Minibinder variants against a putative DsrE family protein

The target was a putative DsrE family protein from Desulfovibrionaceae.

Target sequence: MSKYLFVLARGPEDGGRVERCLRLARLAVLKGHEVSLFLMDEAVLLAQRFICSQPDKLPEVAPDALCQHFQFLRKARASILLDVHSARQRLGIRPALPSGLALMSDAAMLDLAEESKVFSF

Starting binder sequence: SKEEALKEFLKDVRRLMAKAYEYYKKEPGFDYKQFKKNFKRLVEQMARQSKLDSPKYMKRIYKLLGELFAKYGKKNKKDRKERGLN

Here is the predicted structure of the unmutated complex.
């Protein structure tokens, strides 16, 4: 069992990189690893996009894979963390966060990184 | 309450099992025995994160896992026959 930290700085406009990050985070969870996802820069916008969105369904038409990966991580109790600075800039001073998401400072993220295998996207 | 949290947790475990099985059954060399070990580990971590890992609650969680592993074991055998994999 290992600790993994996935750092994501890309927003919805870079869907391929975002998908790769979330897919690998999901796979690490499924392998039984402890997973944290740290969203910074434009990536904090992903929390807004997925807060009130997709029902948990898989229709014949290809569903939004980013939403499905994100919801998988939330239900699996992965730590989903937003950079305080980026969230303040892009979501407002007091952002409304859904249950299971939390704000984290750069200093706290570096402490977490010291004990984790880190992947940056 | 803890009881309500456990009920939601068990619901999440059922949903995650279904999704995880669908993701992994498509992979070449899918090993259901290894999948069960990994999924059990995941659920144990979830219980610790949710502070639902007392022995009393873990008994109920393991009972659900046994039920799910039996259900998806039968489904795995059926899926393998339909794909011509023994």
């Amino acid at each position: 069992m290992s600790k993994y930290l996935f750092v994501l700085a890309r927003g919805p406009e870079d869907g391929g990189r975002v998908e790769r990050c979330l897919r690998l985070a999901r796979l690490a969870v499924l392998k039984g690893h402890e997973v944290s996802l740290f969203l910074m820069d434009e990536a904090v916008l992903l929390a807004q996009r997925f807060i009130c969105s997709q029902p948990d369904k898989l229709p014949e038409v290809a569903p939004d894979a980013l939403c499905q990966h994100f919801q998988f991580l939330r239900k699996a109790r992965a730590s989903i963390l937003l950079d305080v600075h980026s969230a303040r800039q892009r979501l407002g001073i007091r952002p409304a966060l859904p249950s299971g998401l939390a704000l984290m400072s750069d200093a706290a993220m570096l402490d977490l990184a010291e004990e984790s295998k880190v992947f940056s996207f | 309450s803890k009881e309500e949290a456990l009920k939601e947790f068990l619901k999440d475990v059922r949903r995650l099992m279904a999704k995880a099985y669908e993701y992994y059954k498509k992979e070449p060399g899918f090993d259901y025995k290894q999948f069960k070990k990994n999924f059990k580990r995941l659920v144990e971590q979830m219980a610790r994160q949710s502070k639902l890992d007392s022995p009393k609650y873990m008994k109920r969680i393991y009972k659900l896992l046994g039920e799910l592993f039996a259900k998806y074991g039968k489904k795995n055998k059926k899926d393998r026959k339909e794909r011509g994999l023994n």

All structures and outcomes described here were computed, and none was measured.

Trial 1 tested Q45N, which was predicted to stabilize binding greatly. In the binder's second helix, Asn45 kept the hydrogen bond that glutamine had made to the backbone of target Gly32, while binder Arg48 gained a salt bridge with target Glu34. The shorter amide may have made the same bond with less loss of flexibility. This variant became the current lead.

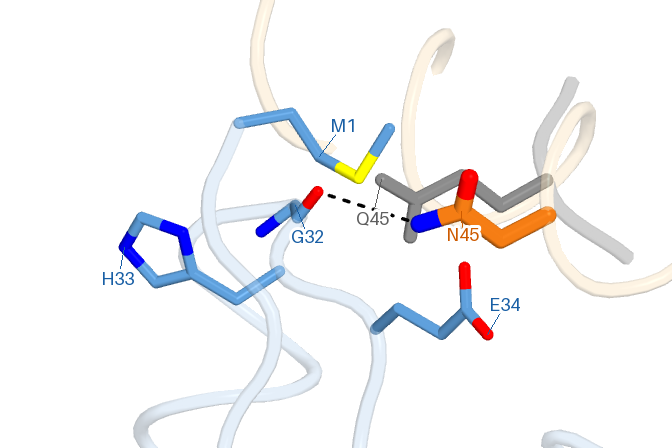
Q45N near target Met1, Gly32, His33 and Glu34, with the old side chain gray, the new one orange and target residues blue. Each close-up shows one of several predicted models, with close polar atoms joined by dashes; the text goes by what most predictions agree on, which may be fewer bonds.

In trial 2, Y23R gave lower predicted affinity than the current lead and was dropped. Tyr23, in the binder's first helix, had only grazed target Arg26 and Leu30, and arginine found no lasting contact. A positive charge probably suited neither neighbor.

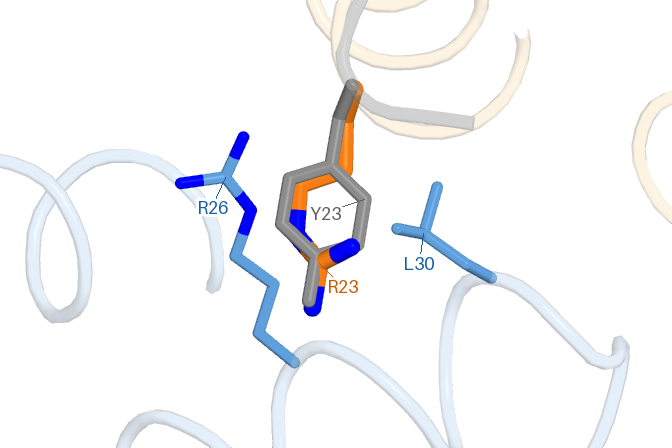
Y23R beside target Arg26 and Leu30.

Trial 3 introduced A20V, and the modelled hold on the target was looser. In the first helix, valine rested against target Leu30, which alanine had scarcely reached. The added contact did not explain the loss, although a branched side chain may have crowded the site. The binder kept Ala20.

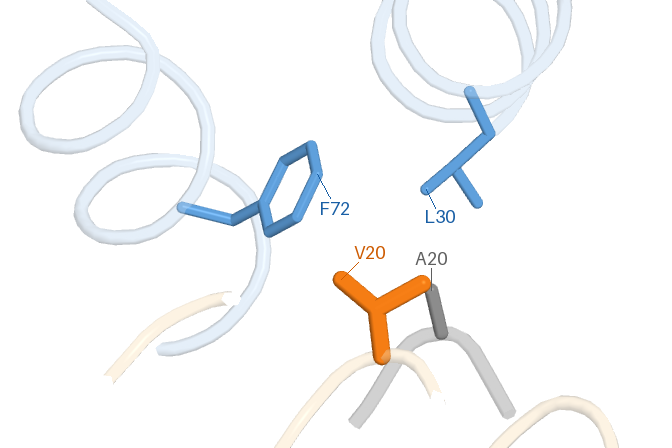
A20V with target Leu30 and Phe72.

Under E8D, in trial 4, computed affinity did not move appreciably. Neither acidic side chain made steady contact with the target from this first-helix position, and the current lead stood.

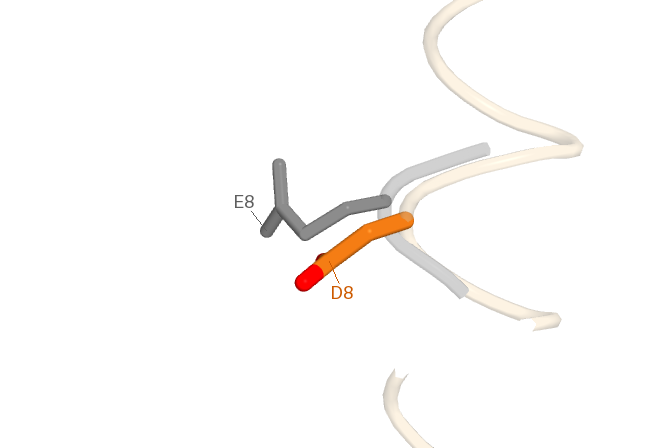
E8D, with no target residue near enough to be drawn.

Trial 5 tested L16W, predicted to be strongly destabilizing for binding. Leu16, in the binder's first helix, had nestled against target Phe72, Lys75 and Ala76, whereas the variant could not be placed reliably on the target. The indole was probably too large for this site, and leucine was retained.

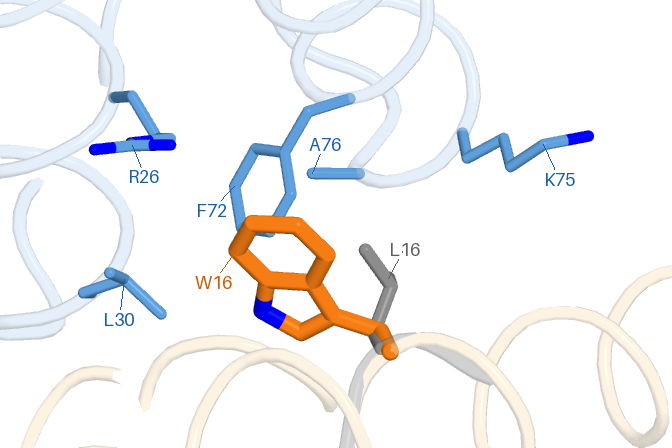
L16W laid onto the earlier design's pose, with target Arg26, Leu30, Phe72, Lys75 and Ala76.

Trial 6 combined K19E and R41N, and predicted affinity was higher. In the binder's first helix, Lys19 had lacked a steady partner, whereas Glu19 formed salt bridges with target Arg26 and Lys75. In the second, Asn41 kept arginine's contact with target Gly32 but not with Met1. Binder Tyr24 gained a hydrogen bond to the target Leu30 backbone, binder Gln49 gained one to target Ser79, and the close approach of like charges between binder Arg15 and target Lys75 disappeared. Better charge matching was a plausible cause, but this trial could not separate the mutations. Both were carried forward.

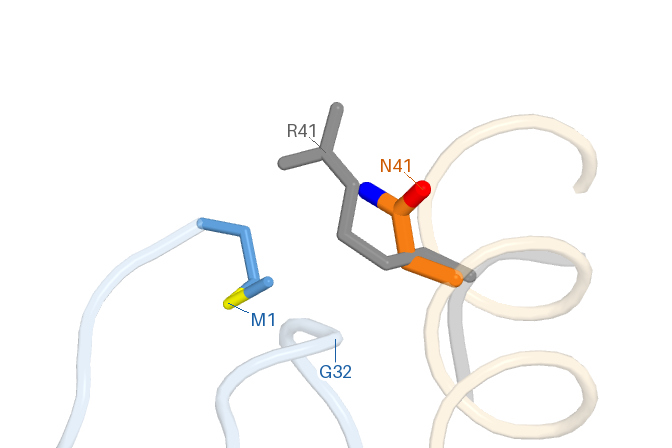
R41N next to target Met1 and Gly32.

With Y24H, in trial 7, the predicted hold was looser than that of the current lead, which was kept. Histidine at this first-helix position lost tyrosine's hydrogen bond to the backbone of target Leu30 and only brushed that residue. The smaller, more polar ring probably covered the leucine less well.

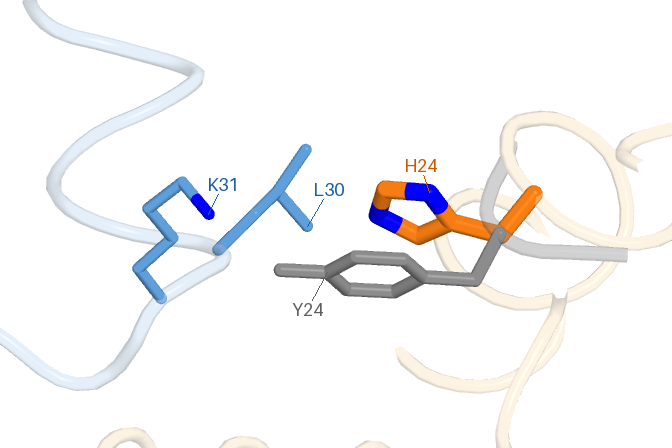
Y24H near target Leu30 and Lys31.

Under R15E, in trial 8, computed affinity moved upward. Arg15, in the binder's first helix, had lain against target Lys75, and glutamate formed a salt bridge with it. Exchanging a like charge for an opposite one likely accounted for the gain, and the mutation joined the current lead.

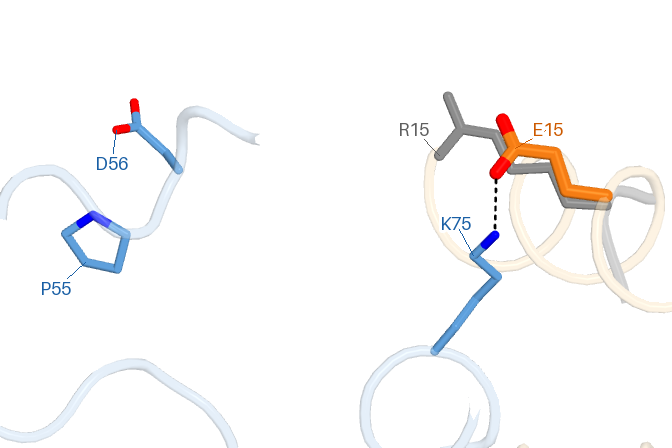
R15E with target Pro55, Asp56 and Lys75.

Trial 9 tested Y24M, which was predicted to stabilize binding. Methionine lay against target Leu30 as tyrosine had, and binder Tyr23 gained contact with target Arg26. Together with the histidine result, this suggested that a flexible nonpolar chain fitted the leucine better than either ring. The mutation was carried forward.

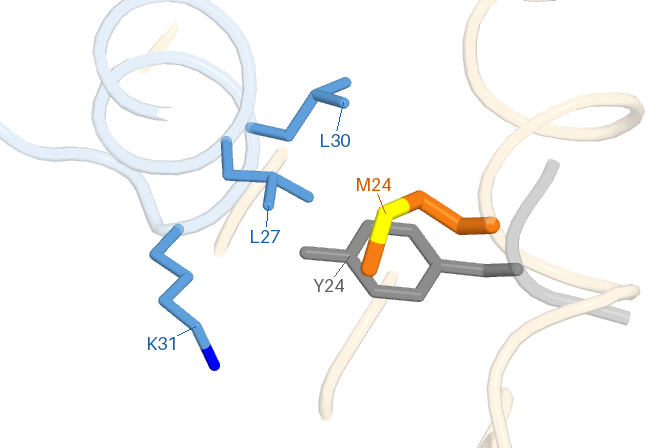
Y24M beside target Leu27, Leu30 and Lys31.

In trial 10, N45H gave lower predicted affinity. Histidine gave up the hydrogen bond to the target Gly32 backbone, instead touching target Arg77 and bonding to its backbone. Binder Asn38, Asn41 and Leu42 gained contacts with target Gly32, Met1 and Ala76, respectively. These apparently did not make up for a short amide bonded to Gly32, and the binder kept Asn45.

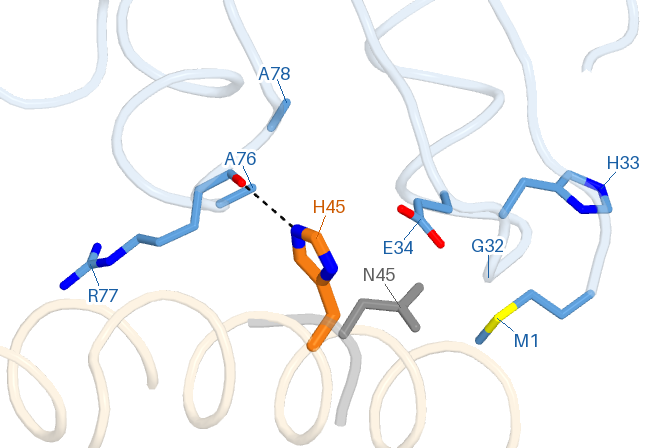
N45H among target Gly32, His33, Glu34, Ala76 and Arg77.

Trial 11 made the reversion N41R, and the modelled hold was neither firmer nor looser. Arginine touched target Met1 as well as Gly32, with no evident benefit, so the current lead kept Asn41. This suggested that K19E had supplied the gain in trial 6, although the binder had since changed elsewhere.

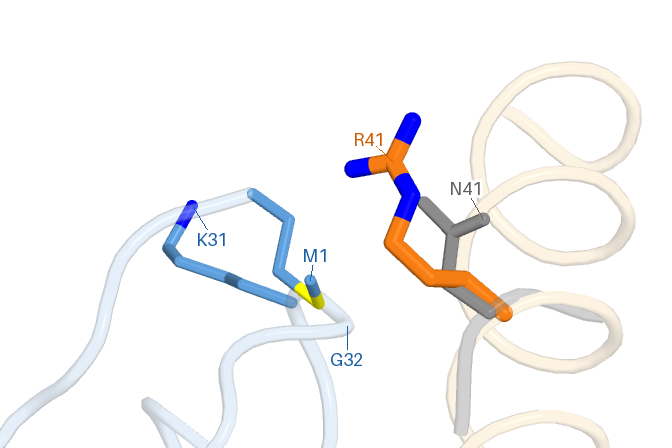
N41R near target Met1, Lys31 and Gly32.

Under L16E, in trial 12, computed affinity fell sharply. Glutamate still lay against target Phe72, Lys75 and Ala76, and binder Gln49 gained contact with target Arg77. The likely cost was burying a carboxylate against a largely nonpolar surface, even with a lysine nearby. Leucine stayed in place.

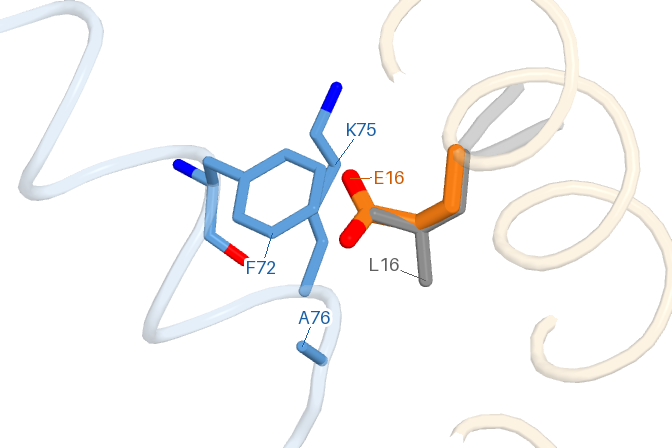
L16E with target Phe72, Lys75 and Ala76.

Trial 13 tested Y23L, predicted to be neutral for binding. Tyrosine had by now spread across target Arg26, Leu27 and Leu30. Leucine reached only Arg26, while binder Met24 picked up target Leu27. Given the earlier arginine result, an uncharged, hydrophobic side chain seemed to matter more than a ring. The current lead was unchanged.

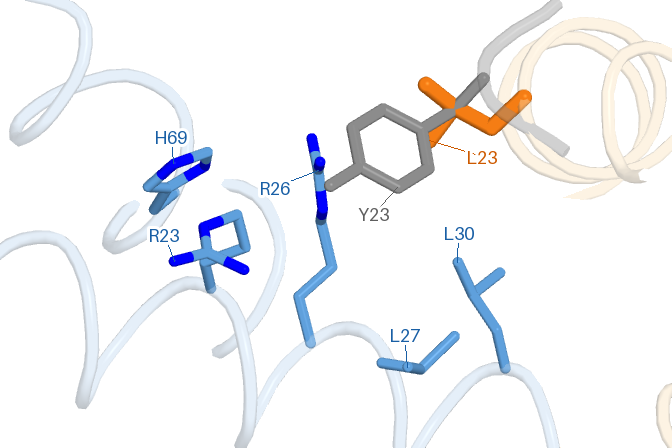
Y23L beside target Arg26, Leu27 and Leu30.

In trial 14, M46V gave far lower predicted affinity and was dropped. Met46, in the binder's second helix, had contacted target Ala76 and Arg77, but valine reached only Arg77. Binder Asn41 lost its contact with target Gly32, and the hydrogen bonds from binder Asn45 and Ser50 to target Gly32 and Arg77, respectively, also disappeared. The long methionine probably seated this whole stretch of helix.

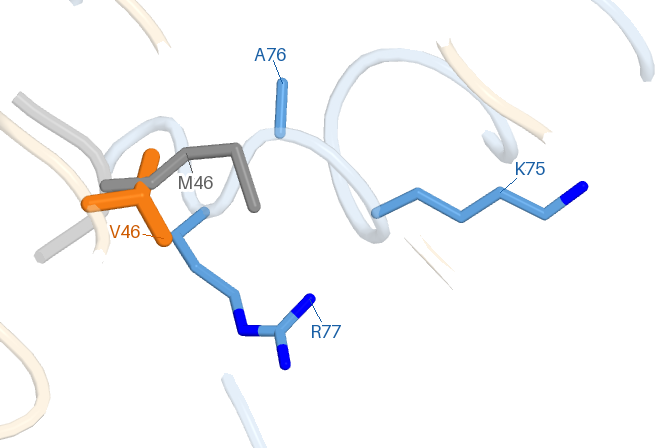
M46V near target Lys75, Ala76 and Arg77.

Trial 15 paired N41R with L42M, and the predicted hold was about as firm as that of the current lead. In the binder's second helix, Arg41 touched target Met1 in addition to Gly32, while Met42 kept leucine's contact with target Val29 and extended to Phe72. Neither mutation was adopted.

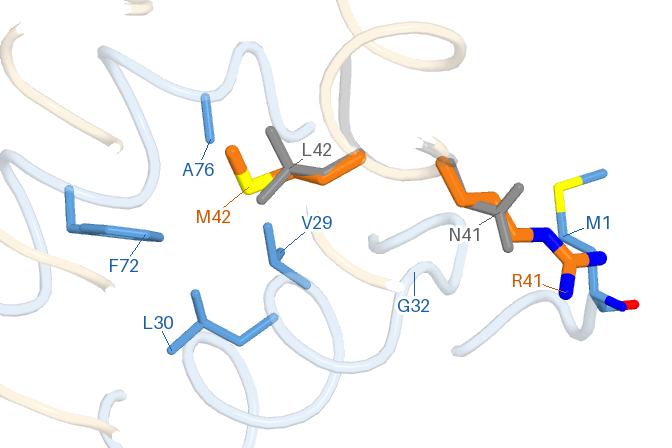
N41R and L42M with target Met1, Val29, Gly32 and Phe72.

Under L42M alone, in trial 16, computed affinity stayed about level. Methionine again spanned target Val29 and Phe72, so opposing effects were unlikely to have cancelled in the paired variant. Either nonpolar chain appeared adequate, and the binder kept Leu42.

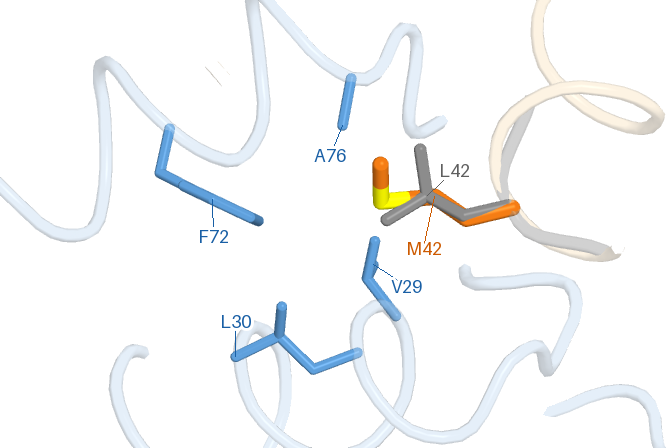
L42M among target Val29, Leu30, Phe72 and Ala76.

Trial 17 tested R48K, which was predicted to be neutral for binding. Lysine at this second-helix position lost arginine's salt bridge with target Glu34 and found no steady partner, while binder Gln49 gained contact with target Arg77. The bridge may have contributed little, or the new contact may have offset its loss. Arginine was retained.

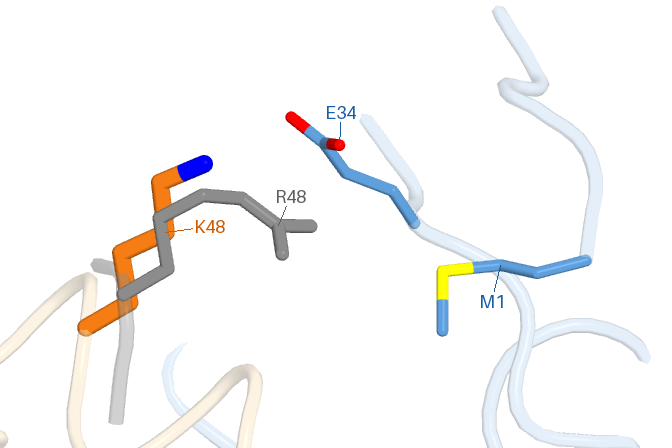
R48K near target Met1 and Glu34.

In trial 18, E19Y gave predicted affinity similar to that of the current lead and was not adopted. Tyrosine kept glutamate's contact with target Phe72 and lost its salt bridge with Lys75, but leaned on and hydrogen-bonded to target Arg26. Binder Asp12 gained a salt bridge with target Lys75, so these exchanges may have balanced out.

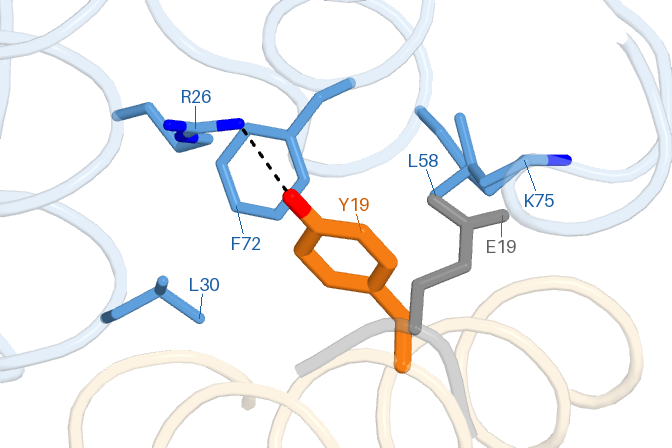
E19Y with target Arg26, Phe72 and Lys75.

The best design overall emerged from trial 9 and carried R15E, K19E, Y24M, R41N and Q45N. It was predicted to bind far better than the starting design, and its interface was modelled with confidence.

Final binder sequence: SKEEALKEFLKDVRELMAEAYEYMKKEPGFDYKQFKKNFKNLVENMARQSKLDSPKYMKRIYKLLGELFAKYGKKNKKDRKERGLN

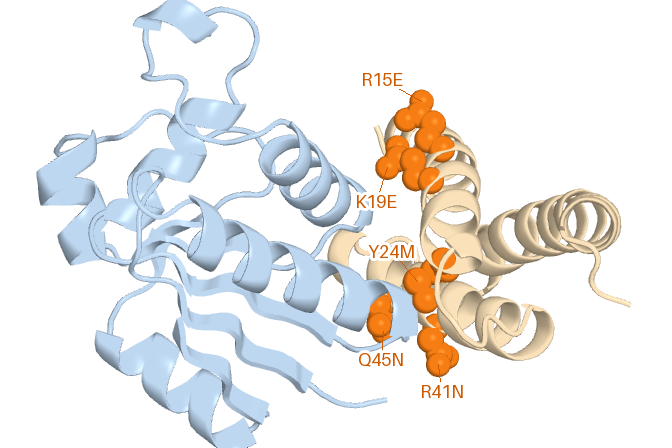
The final complex, with the target pale blue, the binder pale orange and side chains that differ from the start as orange spheres.

Overall, the predictions favored an interface built on nonpolar anchors of suitable size: binder Leu16 against target Phe72, Lys75 and Ala76, and binder Met46 against target Ala76 and Arg77. Around them, they favored acidic first-helix residues facing the target's positive charges, with binder Glu15 and Glu19 pairing with target Lys75, although tyrosine served about as well at position 19. Binder Asp12 and Ser50 engaged target Arg77 but were never varied. Near target Leu30, the preferred binder residues were a small alanine at 20, tyrosine or leucine at 23, and methionine at 24. At binder position 45, asparagine bonded to the target Gly32 backbone outperformed glutamine and histidine, whereas positions 8, 41, 42 and 48 tolerated the substitutions tried.

The predictions weighed most heavily against a bulky ring or an acid at binder position 16 and a short, branched side chain at 46. They also disfavored valine at 20, histidine at 24, and positive charge at 15, 23 and probably 19.